Editing a minibinder against a folate pathway enzyme

Our target is 2-amino-4-hydroxy-6-hydroxymethyldihydropteridine diphosphokinase from Bacillaceae.

Here is the target sequence: MTTAYLSLGANLGERREQLERALSLLSAEDEITVLDVSSFYETKAVGVTDQPDFLNIAAAVDTALSPLNLLEVTQSIEAAIGRERKEKWGPRTIDLDILLYGEEHIDLEALTIPHPRMTERAFVLVPLEEIAPDLRIHGRKIEEWVNEKEDRNDVVKIT

And here is the starting binder: MSEEEEYIANLLRFARIIVRNFTPEEFDEFARKQARKFRKRFGSDGAEEVLRALREIYKERKQ

Co-folded model of the target and the binder:
């Protein structure tokens, strides 16, 4: 069993219901146990006034799946939720990203861990800090990464 | 708080998020899987208490 950290995001349609559905599908996997889930966070879309704001959460999971098999599950969940939206054709409305897989460093065409953009994104770091305040990414505490993001205050917890 | 107690607290908080719109069949499958995962991680003690707590959350899901 290895602890992995995921970021989940949705910006179209019924955003909260999609995230709840994704969590349900994750927990339905026999080889995945959801250990913790952050609050829901909303981020204002910058530069486009008619787009809905993103909702993001972080989740900690224990898993016996390999990193690539975990990726296969997260991609399957993204696809399943996309098909459930019968009324709308368009780009995928939910993203599941693998941020960390234990302390492993993976650099494959299909999968890079630690996720290459996680330290650039307040909407990833802020929810992750809530559930993993002692986490280190590239040797630095997550608090330090969050404090460097000028847009961290645009990521607002919704209860 | 012990590792087991923290796990249970997180599981119940997680359940409050996701079971709100479950059918009874979806809930039953979820609860059985959570009890199985609990037994695998901590042994058989406490699994019945986990099931009872999950059922209470489901009963109260719309209140």
């Amino acid at each position: 069993m290895t602890t992995a950290y995921l970021s989940l995001g949705a910006n179209l349609g019924e955003r909260r219901e999609q995230l709840e559905r994704a969590l349900s599908l994750l927990s339905a996997e026999d080889e995945i146990t959801v250990l913790d889930v952050s609050s829901f966070y909303e981020t204002k879309a910058v530069g486009v006034t008619d787009q809905p704001d993103f909702l993001n959460i972080a989740a900690a999971v224990d898993t016996a799946l390999s990193p690539l098999n975990l990726l296969e599950v997260t991609q399957s969940i993204e696809a399943a939720i996309g098909r459930e939206r019968k009324e709308k054709w368009g780009p995928r409305t939910i993203d599941l990203d693998i941020l960390l897989y234990g302390e492993e460093h993976i650099d494959l065409e299909a999968l890079t861990i630690p996720h290459p953009r996680m330290t650039e994104r307040a909407f990833v770091l802020v929810p992750l800090e809530e559930i993993a305040p002692d986490l280190r990414i590239h040797g630095r505490k997550i608090e330090e990464w969050v404090n460097e993001k000028e847009d961290r205050n645009d990521v607002v917890k919704i209860t | 708080m012990s590792e087991e107690e923290e796990y249970i607290a997180n599981l119940l908080r997680f359940a409050r998020i996701i079971v709100r719109n479950f059918t009874p069949e979806e809930f039953d499958e979820f609860a059985r899987k959570q009890a199985r995962k609990f037994r695998k991680r901590f042994g058989s003690d406490g699994a019945e208490e986990v099931l009872r707590a999950l059922r209470e959350i489901y009963k109260e899901r719309k209140q």

Every structure and binding effect we discuss is a computed prediction, and none has been measured.

We begin with Y7M and F14L, and this variant brings a gain in predicted affinity. Both edits sit in the binder's first helix. Y7 packs against target T33 and L35, whereas methionine only grazes T33. Leucine at 14 keeps the phenylalanine's contacts with target L23 and V34 but gives up S27 and V37. The binder shifts, bringing its F30 onto target S24 and its E29 into a salt bridge with target R21. Smaller side chains may let it settle better, though we cannot credit either edit alone. This becomes our baseline, the best design so far.

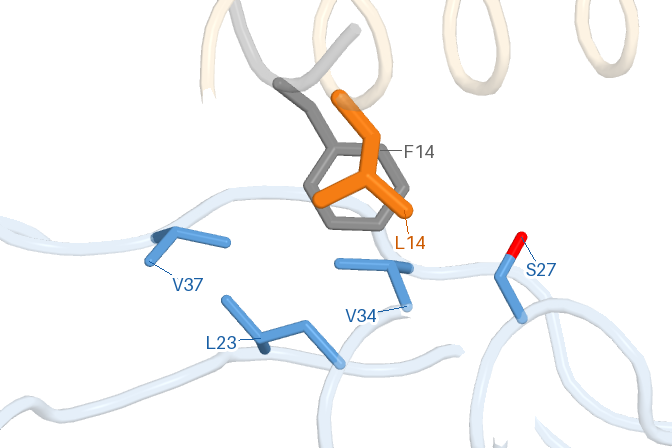
F14L is shown beside target L23, S27, V34 and V37, with the old side chain gray, the new one orange and target residues blue. Dashes in these pictures mark polar contacts in a single prediction; only those that persist from model to model count as bonds in the text.

In the second helix, E29M with K37S is a large loss for predicted binding. Methionine forfeits the salt bridge to target R21. Binder K37 donates hydrogen bonds to the backbone of target S27, E29 and I32, while the much shorter serine just brushes T33, and the binder moves. Keep that lysine in mind: its amino group suits a cluster of backbone carbonyls.

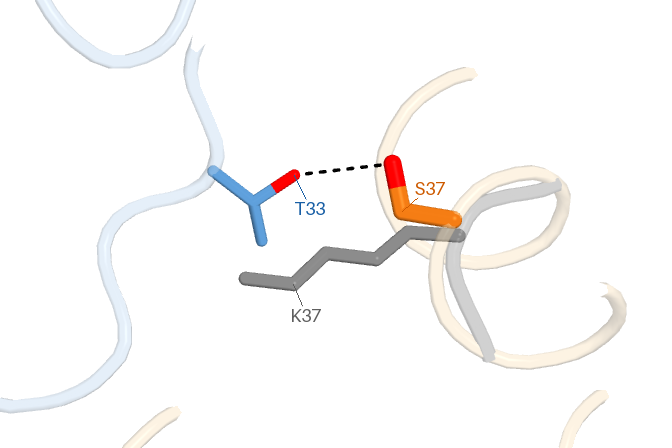
K37S appears near target T33, with the old binder laid onto the new pose.

What E26W and K37I produce is much weaker predicted binding, with no reliable placement on the target. Binder E26 has no lasting contact to lose. Isoleucine at 37 cannot make the lysine's hydrogen bonds, so it is the likelier cause.

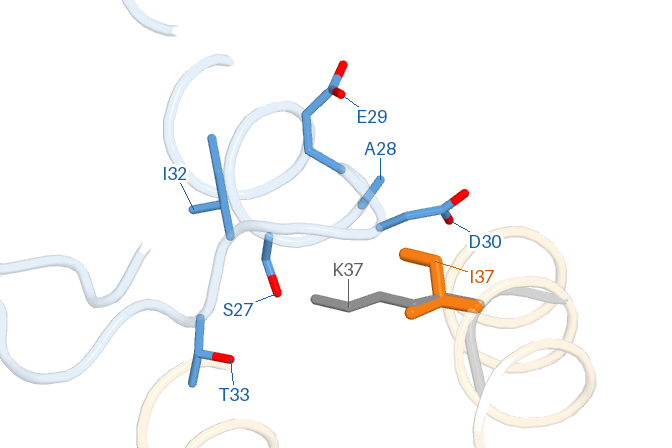
K37I is overlaid on the earlier pose, among target S27, E29, D30 and I32.

For N10S, L11I, R13D and E29F, the summary is a neutral change in predicted binding. Serine at 10 hydrogen bonds to the backbone of target L35, as R13 does in the baseline, while the new residues at 11, 13 and 29 make no steady contact. Binder I17 picks up target V37 and F40. Gains may offset losses here, and the bridge to target R21 appears dispensable. We keep the baseline.

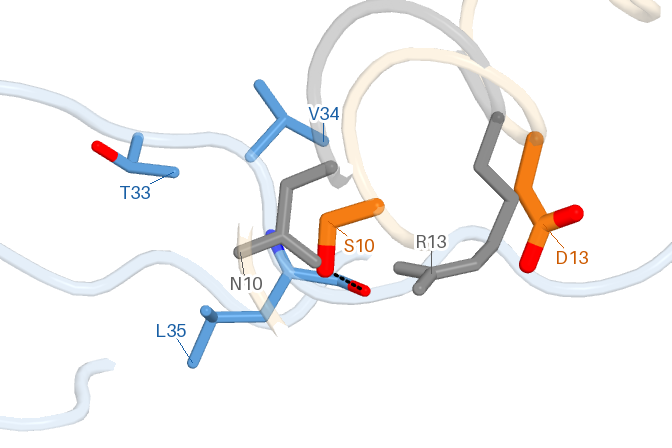
N10S and R13D are shown with target T33, V34 and L35.

Placing L14I, F22Y and F30H in the binder greatly weakens predicted binding. Isoleucine at 14 leaves target L23 for D36 and V37, keeping V34, as the pose shifts. The loop tyrosine rests on target S24, but histidine at 30 loses that contact. Branching near the backbone may suit position 14 poorly, although the other edits could contribute.

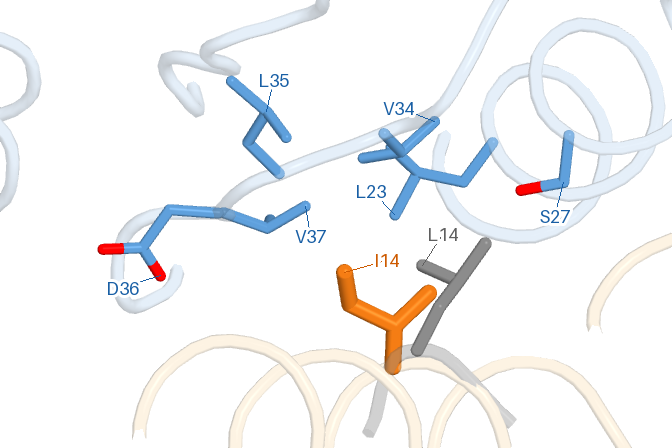
L14I is shown with target L23, V34, D36 and V37.

For R13E, I18G, F22I and K40M, the model expects binding to fall sharply and finds no dependable pose. Glycine removes the side chain that lies against target E20, L23 and S24. Methionine at 40 cannot keep the salt bridge to target D30, and glutamate at 13 puts negative charge near target D36. We cannot separate these effects.

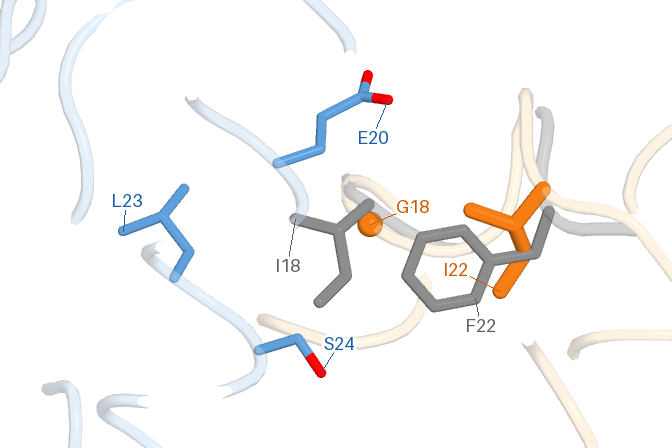
I18G and F22I are overlaid on the earlier pose, near target E20, L23 and S24.

The variant with R13K, K33L, R41Y and K62M gains predicted affinity. Lysine at 13 trades a hydrogen bond with target L35 for a salt bridge to D36 and a hydrogen bond to the V37 backbone. Leucine at 33 still covers target A28, but removes a positive charge close to target R21. Where R41 hardly reaches target D30, tyrosine packs on target T33 and hydrogen bonds to D62. Binder M62 stays clear of the interface. Better charge matching and the tyrosine plausibly share the benefit, and all four edits enter the baseline, in a shifted pose.

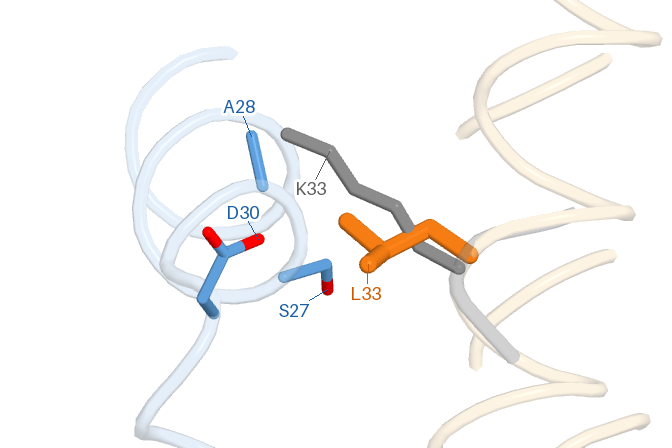
K33L appears near target S27, A28 and D30, with the old binder laid onto the new pose.

Together, I17L, F30L, L33F and K37D are a large loss for predicted binding, leaving no trustworthy pose. The first three reshape side chains that pack on target V37 and F40, on S27 and on A28, respectively. Aspartate at 37 would offer negative charge to backbone carbonyls and target D30, which makes it a strong suspect.

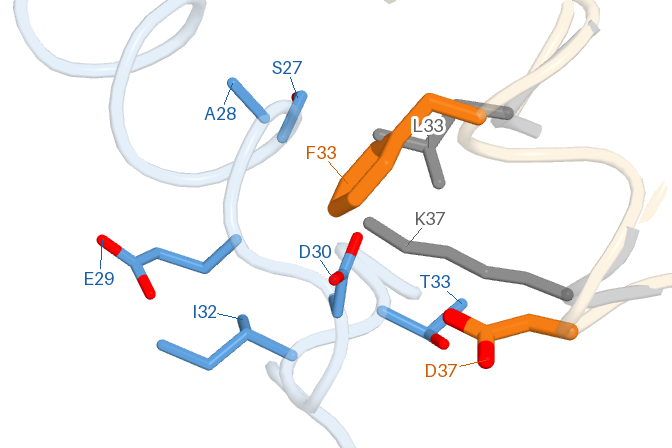
K37D and L33F are overlaid on the earlier pose, near target S27, A28, D30 and I32.

What we get from L14I and Q34D is far weaker predicted binding, again without a credible pose. Binder L14 now sits on target L23, V34 and V37, and Q34 hydrogen bonds to the backbone of target S27. Aspartate is shorter and cannot donate that bond, so either edit could be responsible.

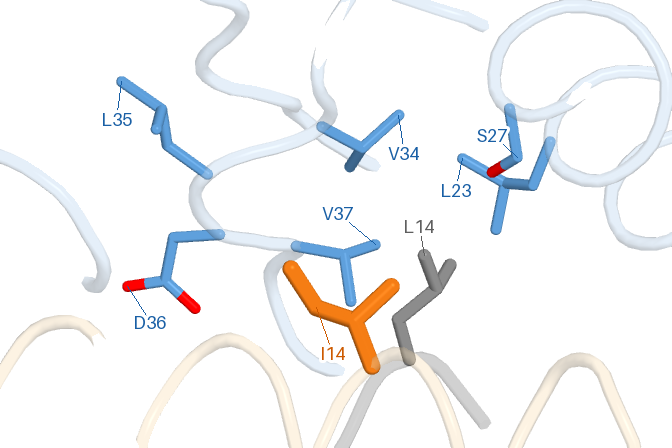
L14I is overlaid on the earlier pose, beside target L23, V34 and V37.

In summary, I17M, L33F and Y41E are a major predicted setback, and the binder cannot be placed with confidence. Flexible methionine replaces the isoleucine on target E20, V37 and F40, and a bulky ring replaces the leucine on A28. Glutamate at 41 would face target D62, probably turning a hydrogen bond into repulsion.

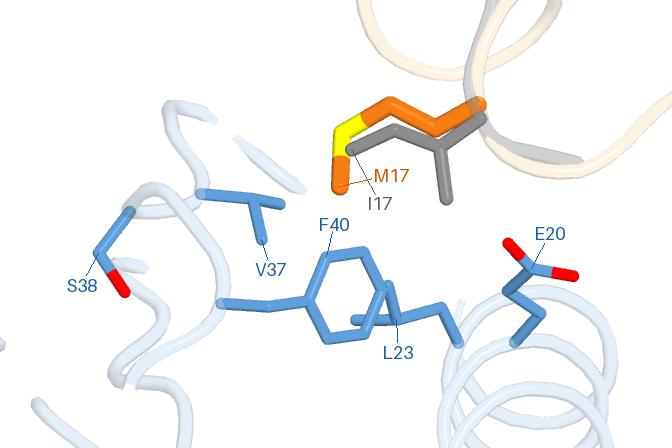
I17M is shown with target E20, V37 and F40.

Introducing E29A and R36K into the binder leaves predicted binding about as it is. Neither second-helix position holds a steady target contact before or after, which fits their tolerance. The baseline stands.

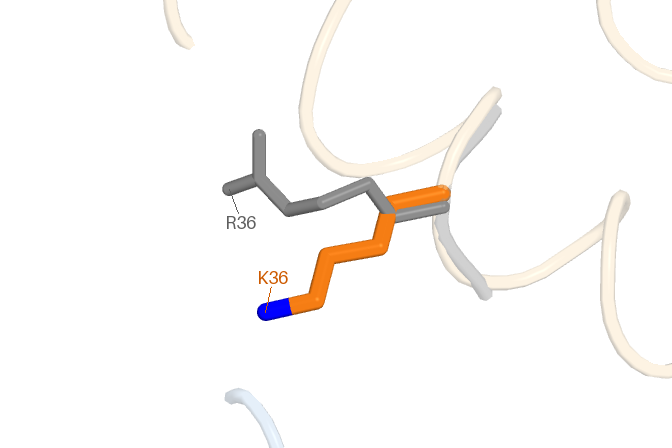
R36K is shown with no target residue close enough to draw.

With F22P, F30L and K37L, the model expects a steep fall in binding and offers no convincing pose. Proline constrains the binder's loop, and leucine replaces the ring on target S27. Leucine at 37 has no amino group for the target backbone. Serine, isoleucine, aspartate and leucine have now all fared badly there, although always alongside other edits.

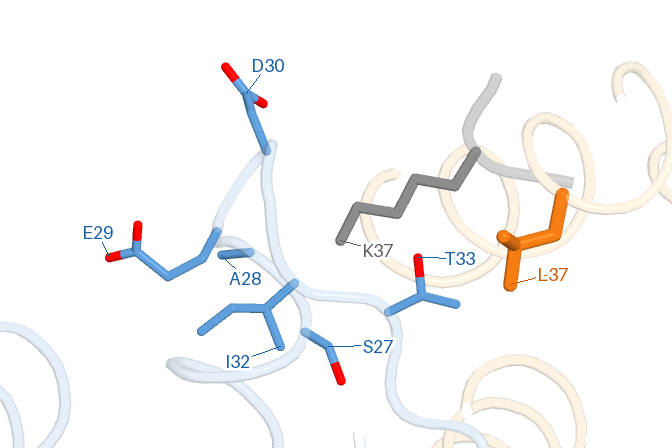
K37L is overlaid on the earlier pose, among target S27, E29, D30 and I32.

The variant carrying N10H and F22Y suffers a large loss in predicted affinity. Histidine preserves the asparagine's hydrogen bond to target L35 and its packing on D36, and tyrosine adds a hydrogen bond to target S24. Meanwhile, binder I17 loses target E20, and I18 loses S24. The tyrosine may compete with existing packing, but these contacts hardly explain so large a drop.

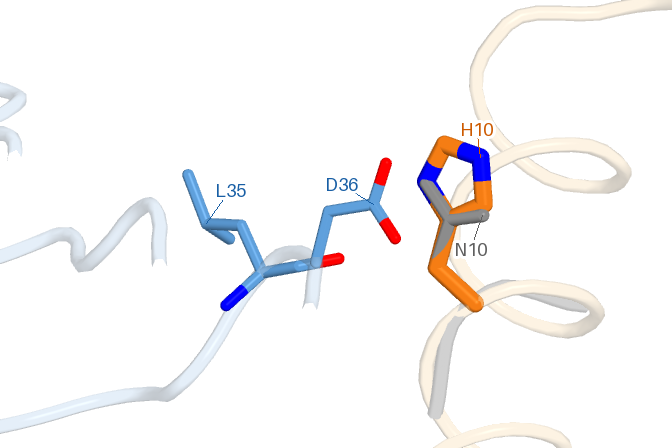
N10H is shown with target L35 and D36.

The combination I17L, F30M, L33F and Y41T is a heavy loss for predicted binding, with no secure pose. Binder K37 is intact, so it is evidently not sufficient. The edits alter packing on target V37, F40, S27 and A28, and threonine is probably too short to reach target D62 as tyrosine does.

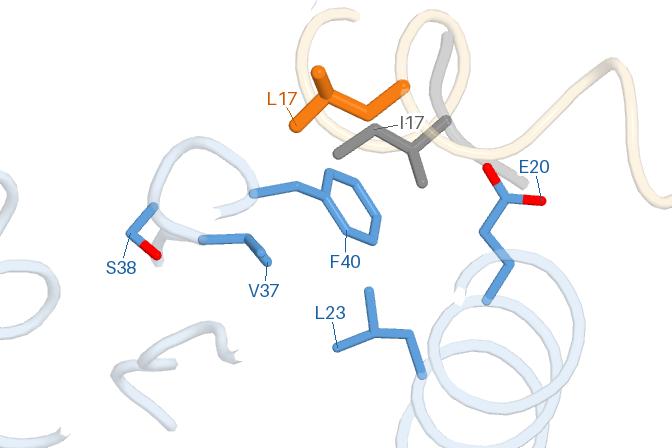
I17L is shown near target E20, L23, V37 and F40.

What I18L, L33I and F38L yield is weaker predicted binding. Leucine at 18 still meets target E20, L23 and S24, and isoleucine at 33 still meets A28. The visible loss is at 38, where leucine no longer reaches target T33 as the ring does, though subtler changes in fit may also matter.

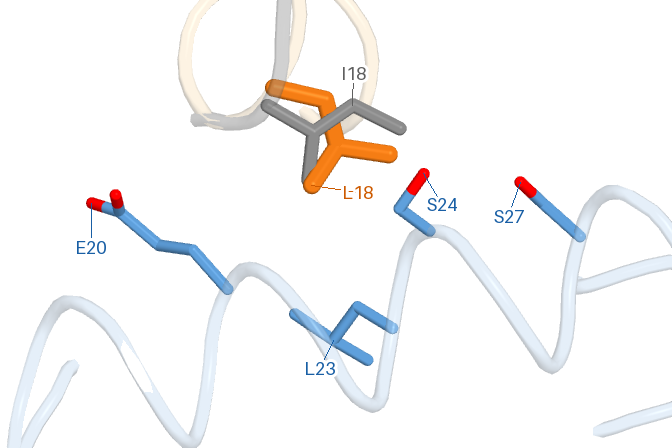
I18L is shown with target E20, L23, S24 and S27.

Our summary for N10Y, I17L, L33R and Y41F is a severe predicted setback, with the pose left uncertain. Tyrosine adds bulk beside target L35, and leucine reshapes the contact with V37 and F40. Arginine restores positive charge at 33, where lysine lay near target R21, and phenylalanine lacks the hydroxyl that bonds to target D62. Any of these could contribute.

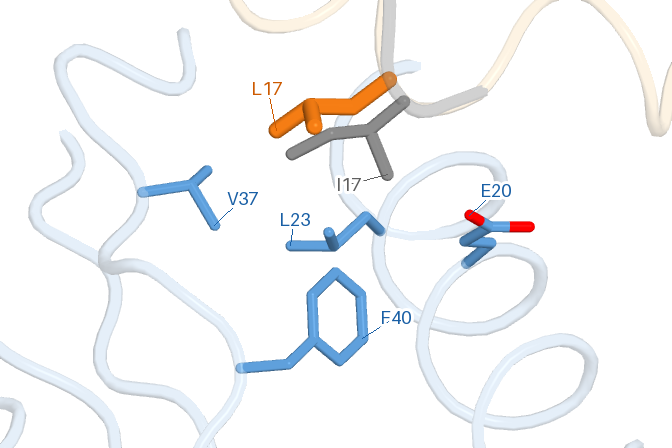
I17L is drawn beside target E20, L23, V37 and F40.

Making I18V and Y41K in the binder strongly weakens predicted binding. The smaller valine keeps target L23 and S24 but loses E20. Lysine at 41 holds neither target T33 nor D62, and binder K13 and L14 stop packing on target V37. Both helices seem to loosen their grip.

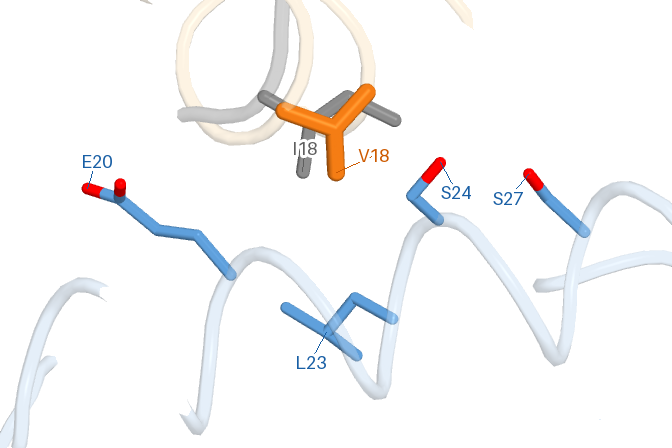
I18V is shown with target E20, L23 and S24.

For I8A, N21L and F42H, the model expects binding to rise. Positions 8 and 42 make no steady target contact in either form. N21, in the first helix, makes none either, but leucine packs against target E20 and R21, whose charged tips sit on nonpolar stems. That added packing is the likeliest explanation, despite some contacts lost elsewhere. All three edits join the baseline.

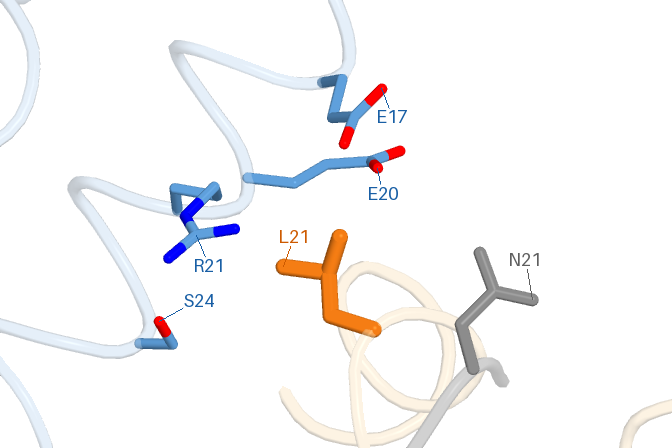
N21L is shown with target E17, E20, R21 and S24.

The variant with L14I, L21I, Q34N and Y41K shows a large loss in predicted affinity. Isoleucine at 21 keeps target E20 and R21, but isoleucine at 14 again lets go of target L23. The shorter asparagine at 34 loses the hydrogen bond to target S27. Lysine at 41 does form a salt bridge with target D62, yet no longer covers T33, suggesting that charge pairing cannot make up for these losses.

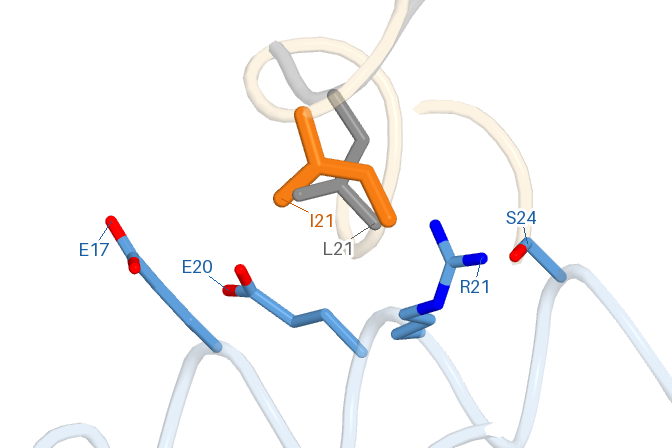
L21I is shown with target E17, E20, R21 and S24.

Our best design therefore carries Y7M, I8A, R13K, F14L, N21L, K33L, R41Y, F42H and K62M. It has a confidently modelled interface and is predicted to bind far better than the start.

Here is its sequence: MSEEEEMAANLLKLARIIVRLFTPEEFDEFARLQARKFRKYHGSDGAEEVLRALREIYKERMQ

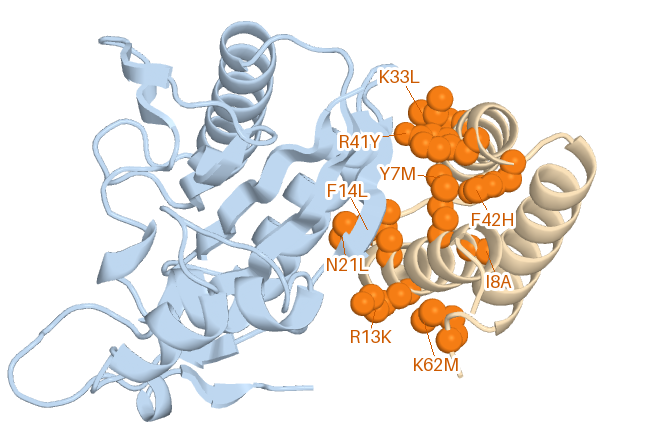
The final complex shows the target in pale blue and the binder in pale orange, with side chains that differ from the start as orange spheres.

So what does this target want? Remembering that our edits come in groups, the predictions favor a nonpolar face on the binder's first helix: L14 on target L23 and V34, I17 on V37 and F40, I18 on E20 and S24, and L21 on E20 and R21. Beside these, binder N10 and K13 hydrogen bond to the target backbone at L35 and V37, and the lysine pairs with target D36.

On the second helix, they favor F30 on target S27, L33 on A28, and long hydrogen bond donors, Q34 and especially K37, reaching the target backbone around S27. Binder Y41 supplies both a ring for target T33 and a hydroxyl for D62. Binder positions 29 and 36 look more forgiving, although R36 pairs with target D30 in the final model. The predictions argue against replacing K37 or Y41, shortening 18 or 34, and putting isoleucine at 14, tyrosine at 22 or phenylalanine at 33.